Designing a minibinder for a Mesorhizobium DUF3310 protein

The target is a DUF3310 domain-containing protein from an unclassified Mesorhizobium, and the sequence used may be just one domain of it.

Target sequence: MTSKQESKWTAFAAKVAAHIRDYVIPQYGDEGEEPAQEYDARDCVEQSKRYLARFGKSQRPGEEHRDLLKAAHWIQKAFDRLPEKRNG

Starting binder, 93 residues: LKEFEGVDYGNMSKKELKAQHSKLANAIDELPNEPTPEIILAKLEFAEEQLKAIKEKAEERGMDVYFIKEELDIVADAKEAVEKRIEEEKAAN

Co-folded model of the target and the binder:
Amino acid sequence: MTSKQESKWTAFAAKVAAHIRDYVIPQYGDEGEEPAQEYDARDCVEQSKRYLARFGKSQRPGEEHRDLLKAAHWIQKAFDRLPEKRNG
Amino acid sequence: LKEFEGVDYGNMSKKELKAQHSKLANAIDELPNEPTPEIILAKLEFAEEQLKAIKEKAEERGMDVYFIKEELDIVADAKEAVEKRIEEEKAAN
Repeated sequence: MTSKQESKWTAFAAKVAAHIRDYVIPQYGDEGEEPAQEYDARDCVEQSKRYLARFGKSQRPGEEHRDLLKAAHWIQKAFDRLPEKRNG
Repeated sequence: LKEFEGVDYGNMSKKELKAQHSKLANAIDELPNEPTPEIILAKLEFAEEQLKAIKEKAEERGMDVYFIKEELDIVADAKEAVEKRIEEEKAAN
């Protein structure tokens, strides 16, 4: 039995995936085998913060949801750029 | 934004272009502090032109331009919001 919190996350993750498929890829393209090395995890965190800071300042329909989806996507990118062996 | 007037991106490396993008992004984030929406809009238009120039050179260097493309969209969204604010303020007087 999946918890209510896990079910809510799964539904949200599906919305993030749809945002990537339907907006991000057509607009910016997909990532290659070697992601942009000039930009690190900190740059991705800063990008997420910019979308969070924008949240609530525009009253266009759907803008708040899109800002949250964009911020979540940049958080995932930041996470993937962290070195795995930092457990030392 | 004055530090970007007359800048020649043509001889910049990937690292220098990223640094220019980062500086411009910081300047864009400070634009809401400007006194009027008309000043904000004019500076957004200038920043957009600088970003396009940086993007063109980054593409020539083989640099992934995803971060710069997204910055251009951030600027486009901000311009639309400021233009709407200008229209609403005119209608409210």

The target's site combines aromatic residues (Tyr28, Tyr39, Tyr51, Trp74), acidic ones (Glu31, Glu38, Asp43, Glu46) and basic ones (Arg50, Arg54, Lys77). The binder meets it with helix 1, helix 3 and the loop leading into helix 3. Every structure and outcome here comes from computation, not experiment.

Each round alters the parent, meaning the best design so far. Changed residues always belong to the binder.

1. Q: Is Asp73 to Glu predicted to be favourable or unfavourable for binding? A: Neither; it looks neutral. Both acids touch and hydrogen-bond to target Tyr28. The longer Glu also forms a salt bridge with target Lys70, but this brings no clear benefit, and the parent keeps Asp.

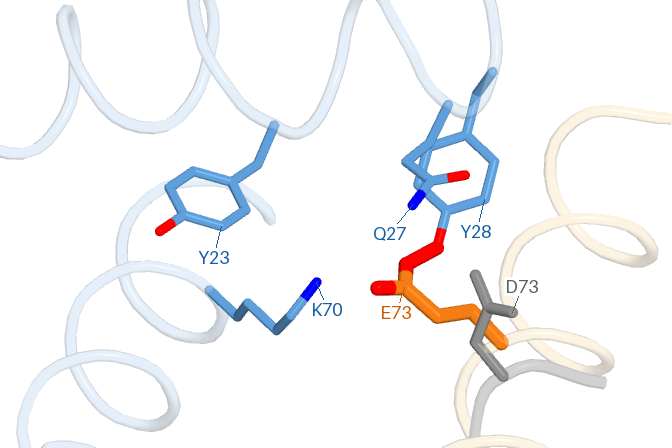
Asp73 to Glu near target Tyr28 and Lys70, with the old side chain gray, the new one orange and target residues blue. Here and below, any dashes link polar atoms that lie close in one sampled model; the description keeps to bonds found in a majority of the models.

2. Q: Does the Lys18 to Gly variant hold the target more tightly? A: Seemingly not; its predicted grip loosens. Lys18 lies against target Glu38 and Tyr39 and pairs with target Asp43. Gly has no side chain to do this and tends to destabilise helices, either of which could explain why the variant has no reliable placement. Lys stays.

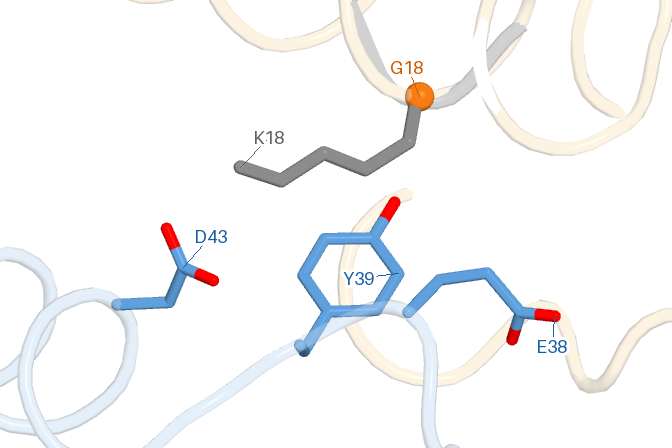
Lys18 to Gly, overlaid on the parent's pose, with target Glu38, Tyr39 and Asp43.

3. Q: Is binding preserved with Asn26 to Glu, Glu71 to Val and Ile74 to Leu? A: Preserved and improved, the model predicts. Leu74 keeps Ile's contacts with target Arg50 and Tyr51 and extends to Arg54. Val71 gives up a salt bridge with target Arg50 and only grazes Gln47, while Glu26, previously out of contact as Asn, brushes target Arg50. Leu may fit the arginines' hydrocarbon stems better, but the credit cannot be divided. All three changes enter the parent.

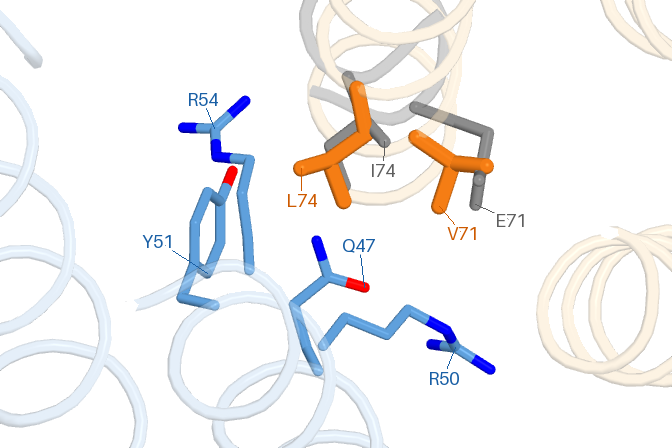
Ile74 to Leu and Glu71 to Val beside target Gln47, Arg50, Tyr51 and Arg54.

4. Q: Do His21 to Phe, Ala25 to Leu, Glu30 to Lys and Asp64 to Leu strengthen the binder's hold? A: Yes, predicted binding strengthens. Phe21 stays against target Tyr39, without the hydrogen bond His made. Leu25 rests on target Arg50, which Ala hardly reached, and loop residue Leu64 finds target Glu31. Position 30 has no steady contact before or after. Added nonpolar surface plausibly helps, though no change is isolated. All four are carried forward.

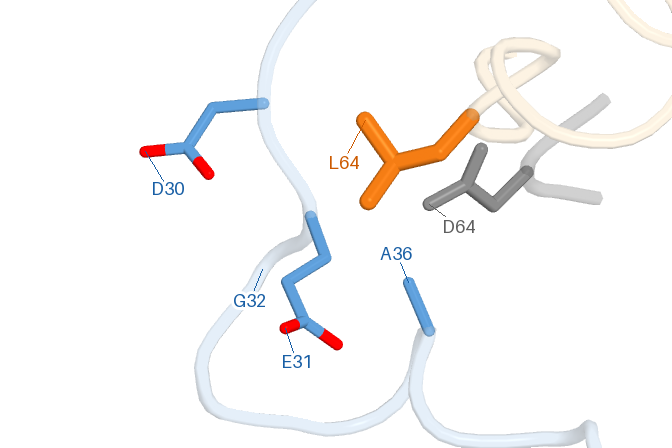
Asp64 to Leu beside target Asp30, Glu31, Gly32 and Ala36.

5. Q: How would Leu25 to Glu change engagement with the target? A: It greatly weakens predicted engagement. Leu25 covers part of target Arg50, so an acid might seem a natural replacement, yet the variant has no dependable pose. This spot probably suits a nonpolar side chain, and Glu could also repel the binder's nearby Asp29. Leu stays.

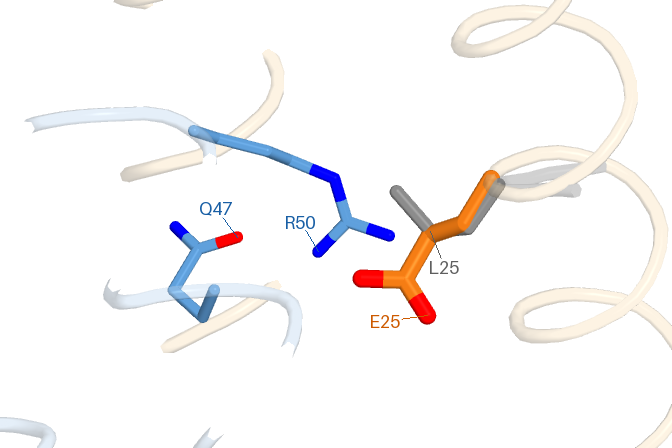
Leu25 to Glu, overlaid on the parent's pose, with target Gln47 and Arg50.

6. Q: Are Lys18 to Gln, Phe21 to Ala, Tyr66 to Lys and Lys69 to Asp together favourable or unfavourable? A: Strongly unfavourable in the prediction. In the parent, Lys18 and Phe21 touch target Tyr39, Lys69 leans on target Tyr28, and Tyr66 spans both tyrosines plus target Glu31 and Trp74. Losing two rings from this aromatic patch may be why docking becomes uncertain. The set is discarded.

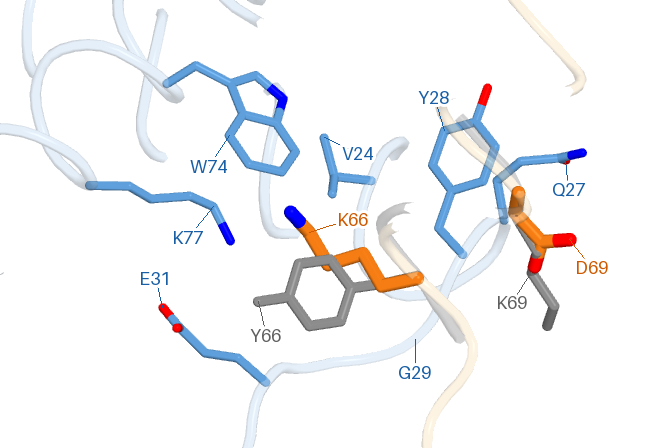
Tyr66 to Lys and Lys69 to Asp, overlaid on the parent's pose, with target Tyr28, Glu31, Trp74 and Lys77.

7. Q: Does the Asp29 to Gln variant grip more tightly? A: Seemingly not; its modelled grip loosens sharply. Asp29 forms a salt bridge with target Arg50 while sitting near the like-charged target Glu46. Neutral Gln removes both attraction and repulsion, and the complex is no longer predicted with confidence. The attraction appears to matter more, and Asp remains.

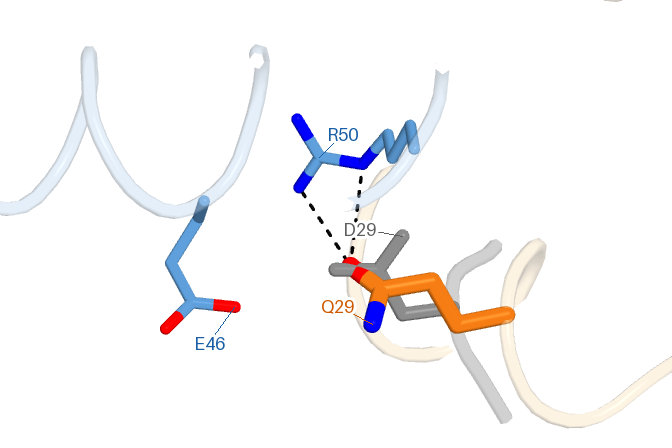
Asp29 to Gln beside target Glu46 and Arg50.

8. Q: Is binding preserved with Phe21 to Ala, Leu25 to Asp, Leu64 to Ser and Glu70 to Gln? A: No, predicted binding is much reduced, with no settled pose. The first three remove nonpolar side chains from target Tyr39, Arg50 and Glu31, respectively. The fourth neutralises an acid that hydrogen-bonds to target Tyr51 and Trp74. Asp25 echoes the acid of round 5, but any of these could contribute. None is kept.

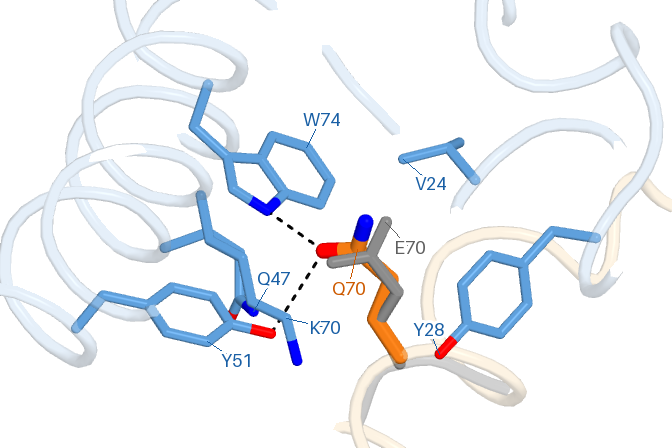
Glu70 to Gln among target Tyr28, Tyr51, Lys70 and Trp74.

9. Q: Do Lys18 to Gln, Leu64 to Ser and Tyr66 to Lys strengthen the hold? A: No, computed binding gets far weaker. The parent's Lys18 hydrogen-bonds to the backbone of target Glu38, while Leu64 and Tyr66 both touch target Glu31. The model cannot place this variant reliably even with Phe21 intact, perhaps because flexible Lys poorly replaces a broad ring among the target's aromatics. The parent stands.

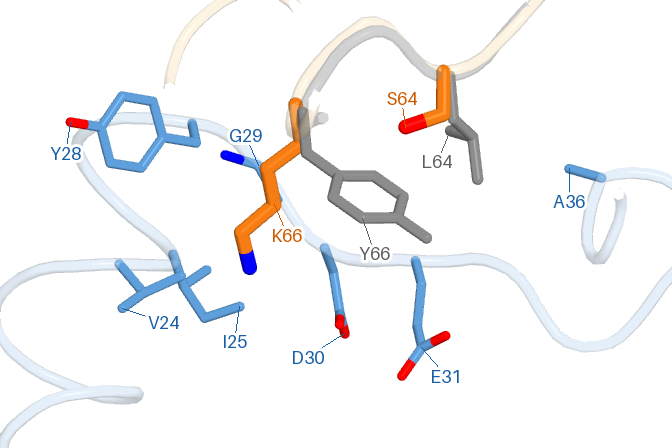
Tyr66 to Lys and Leu64 to Ser, overlaid on the parent's pose, with target Tyr28, Asp30, Glu31 and Ala36.

10. Q: How would Phe67 to Leu change engagement? A: It weakens modelled engagement. Leu still touches target Tyr39, Gln47 and Trp74 but loses Phe's contact with Asp43. Binder Phe21 also comes off target Tyr39, and new contacts from binder Leu64 and Tyr66 do not compensate. The larger, flat ring seems to fill this space better, so Phe stays.

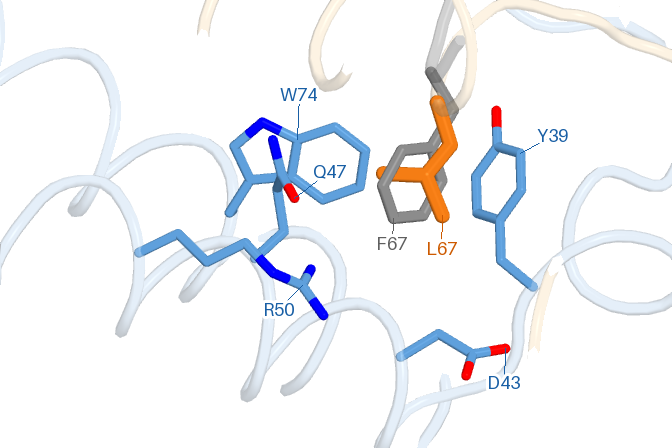
Phe67 to Leu among target Tyr39, Asp43, Gln47 and Trp74.

11. Q: Are Phe67 to Ile, Glu70 to Lys and Leu74 to Arg favourable or unfavourable? A: Very unfavourable by prediction, leaving no trustworthy pose. Ile removes the ring beside target Tyr39, Lys cannot accept Glu's hydrogen bonds from target Tyr51 and Trp74, and Arg brings positive charge to where Leu meets target Arg50 and Arg54. Each is a plausible cause, and all are dropped.

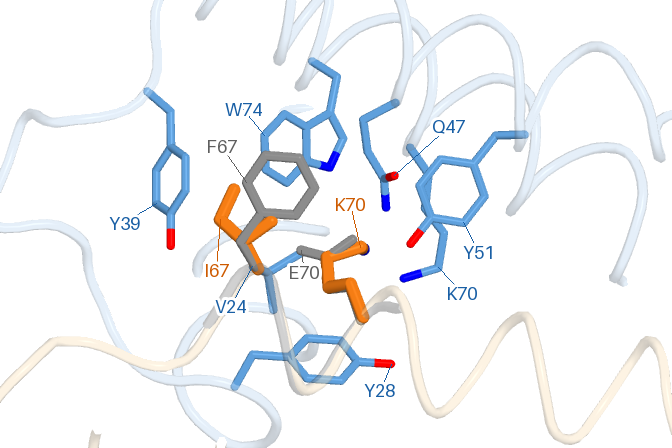
Glu70 to Lys and Phe67 to Ile, overlaid on the parent's pose, with target Tyr28, Tyr39, Tyr51 and Trp74.

12. Q: Does the Ile40 to Ala variant hold on more tightly? A: Seemingly yes; its predicted grip is far firmer. Position 40, in helix 2, has no steady target contact as either residue, so direct contacts do not explain the gain. Elsewhere, binder Lys18 adds a hydrogen bond to the backbone of target Gln37, and binder Tyr66 adds one to target Glu38. The smaller side chain may let the helices settle differently. This variant becomes the parent.

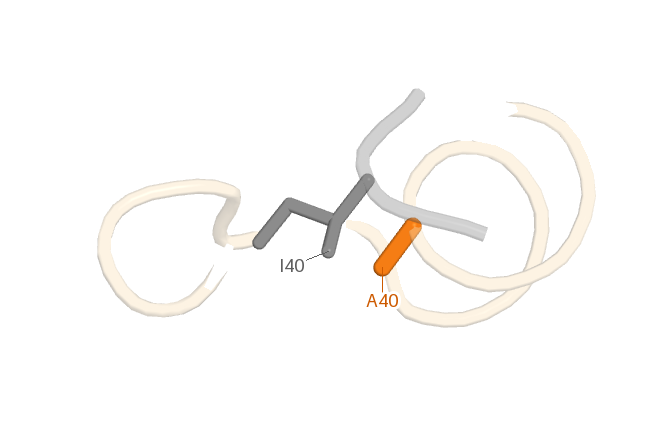
Ile40 to Ala, with no target residue near enough to draw.

13. Q: Is binding preserved with Asp29 to Asn, Asp73 to Pro and Asp77 to Met? A: No, it is predicted to fall steeply. Positions 29 and 77 lose the charges that pair with target Arg50 and Arg54. Pro cannot make Asp73's hydrogen bond to target Tyr28 and may kink helix 3. No convincing complex emerges, and the parent keeps all three acids.

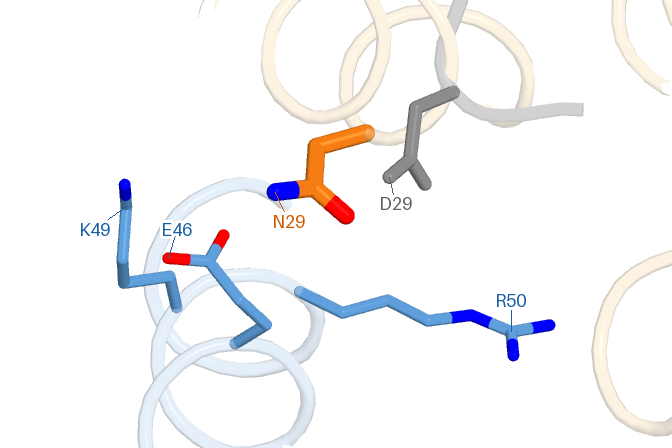
Asp29 to Asn beside target Glu46, Lys49 and Arg50.

14. Q: Does Lys18 to Arg strengthen the hold? A: No, predicted binding stays roughly where it was. Arg lies against target Glu38 in place of Lys's hydrogen bonds to the backbone of target Gln37 and Glu38. Given the result with Gly, a long, basic side chain may matter more than those particular bonds. Lys is retained.

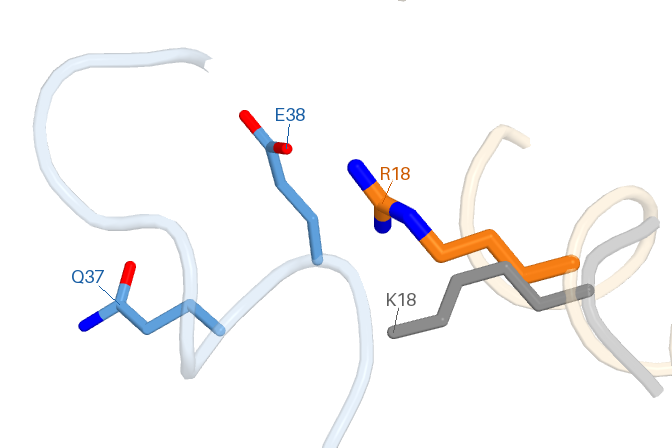
Lys18 to Arg beside target Gln37 and Glu38.

15. Q: How would Leu64 to Ile, Tyr66 to Phe, Glu70 to Arg and Val71 to Ala change engagement? A: They weaken it greatly in the model, and the pose becomes uncertain. Phe lacks the hydroxyl available for bonding to target Glu38, and Arg puts a bulky hydrogen-bond donor where Glu accepts bonds from target Tyr51 and Trp74. The changes at 64 and 71, beside target Glu31 and Gln47, look milder but are not tested separately. The parent is unchanged.

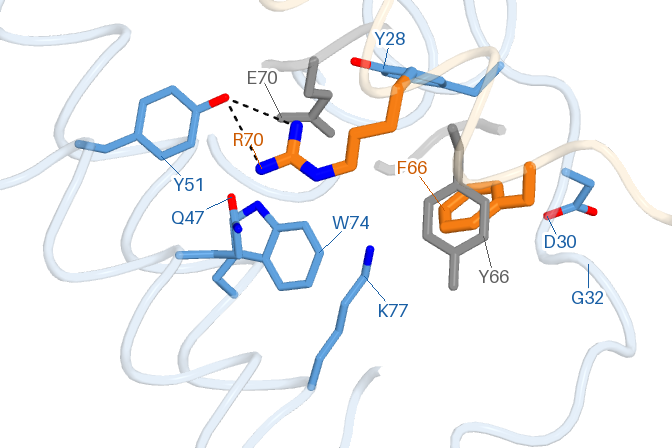
Tyr66 to Phe and Glu70 to Arg near target Tyr28, Tyr51, Trp74 and Lys77.

16. Q: Are Tyr66 to Met, Phe67 to Asn, Asp73 to Val and Asp77 to Met favourable or unfavourable? A: Heavily unfavourable, as computed. Helix 3 loses the rings that meet target Tyr39 and Trp74, along with the acids that bond to target Tyr28 and Arg54. So much removed at once likely explains the lack of a clear docking position. None is adopted.

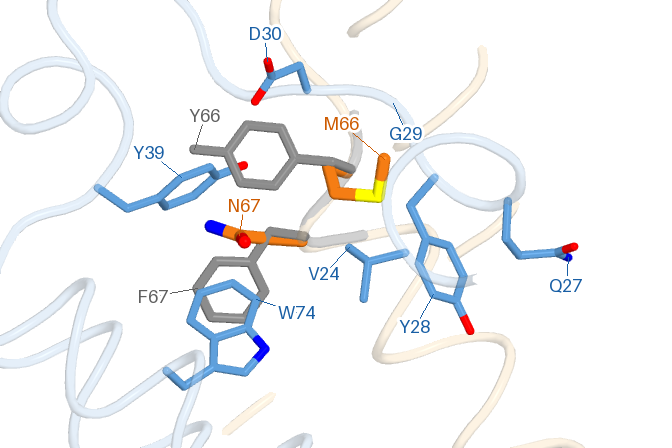
Tyr66 to Met and Phe67 to Asn, overlaid on the parent's pose, with target Tyr28, Tyr39 and Trp74.

17. Q: Does the variant with Lys43 to Asn, Tyr66 to Lys and Glu70 to Gln grip more tightly? A: Seemingly not; its predicted grip is much looser, with no reliable pose. Binder Lys43, in helix 2, has no steady target contact, whereas Tyr66 and Glu70 both touch target Tyr28 and Trp74. Those two are the likelier causes, although round 12 shows that helix 2 can matter indirectly. The parent stands.

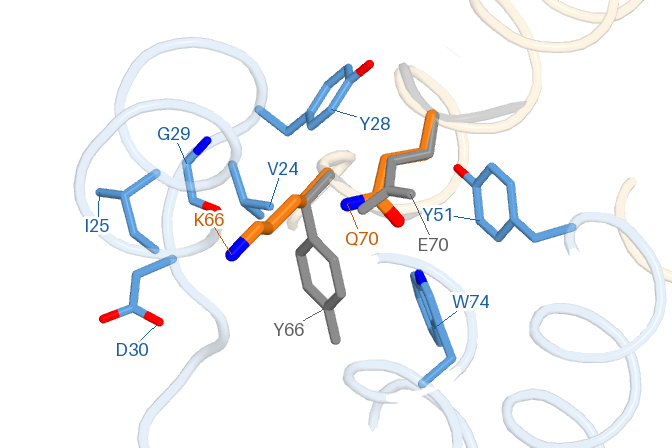
Tyr66 to Lys and Glu70 to Gln, overlaid on the parent's pose, with target Tyr28, Tyr51 and Trp74.

18. Q: Is binding preserved in the Asp77 to Gln variant? A: No, the model expects it to be reduced. Gln still reaches target Arg54, but through a neutral hydrogen bond where Asp makes a salt bridge. As at position 29, an arginine partner appears to prefer a full negative charge. Asp stays.

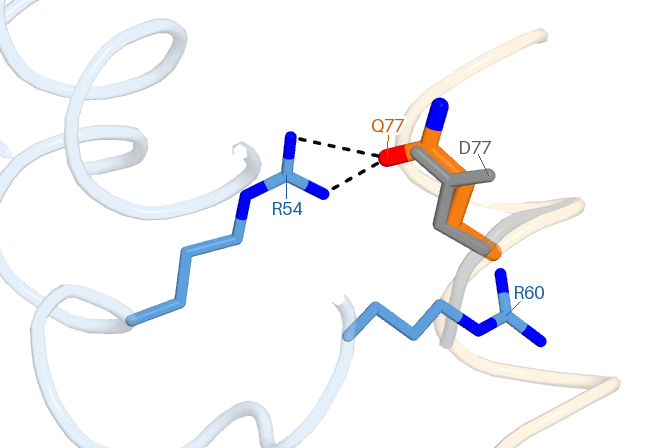
Asp77 to Gln beside target Arg54 and Arg60.

19. Q: Do Lys69 to Arg, Glu70 to Ile and Glu80 to Asp strengthen the hold? A: No, predicted binding gets far weaker, and the binder's placement is unclear. Lys69, against target Tyr28, and Glu80, without a steady contact, change conservatively. Ile70 is the main suspect, since its side chain cannot hydrogen-bond to target Tyr51 or Trp74. The changes are set aside.

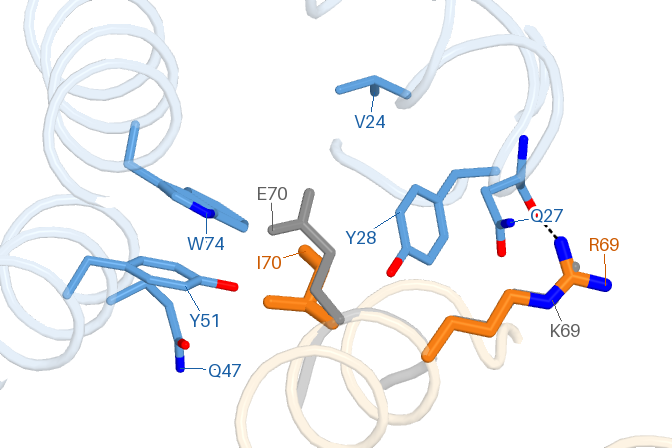
Glu70 to Ile and Lys69 to Arg near target Tyr28, Gln47, Tyr51 and Trp74.

The best design is the parent from round 12, which also carries the changes of rounds 3 and 4. It is predicted to bind far better than the start, with a confidently modelled interface.

Final binder: LKEFEGVDYGNMSKKELKAQFSKLLEAIDKLPNEPTPEIALAKLEFAEEQLKAIKEKAEERGMLVYFIKEVLDLVADAKEAVEKRIEEEKAAN

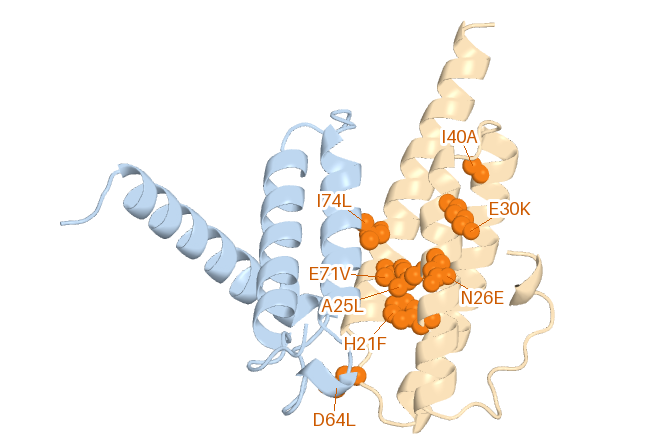
The final complex, with the target pale blue, the binder pale orange and side chains that differ from the start as orange spheres.

What does this target want from a binder? Against its aromatic patch of Tyr28, Tyr39, Tyr51 and Trp74, the predictions favour Phe at binder position 67, supported by Phe21, Tyr66 and the hydrogen-bond acceptor Glu70. Those last three are only ever changed alongside others, so their individual importance is inferred. Binder position 73 takes Asp or Glu beside target Tyr28, and position 18 takes Lys or Arg near target Glu38.

At target Arg50 and Arg54, the predictions favour acids at binder positions 29 and 77, with nonpolar Leu at 25 and probably 74. They also favour Ala over Ile at binder position 40, away from the interface. They disfavour neutralising those two acids, placing an acid at 25, cutting 18 back to Gly, trading the ring at 67 for Leu, and combinations that replace Tyr66 or Glu70.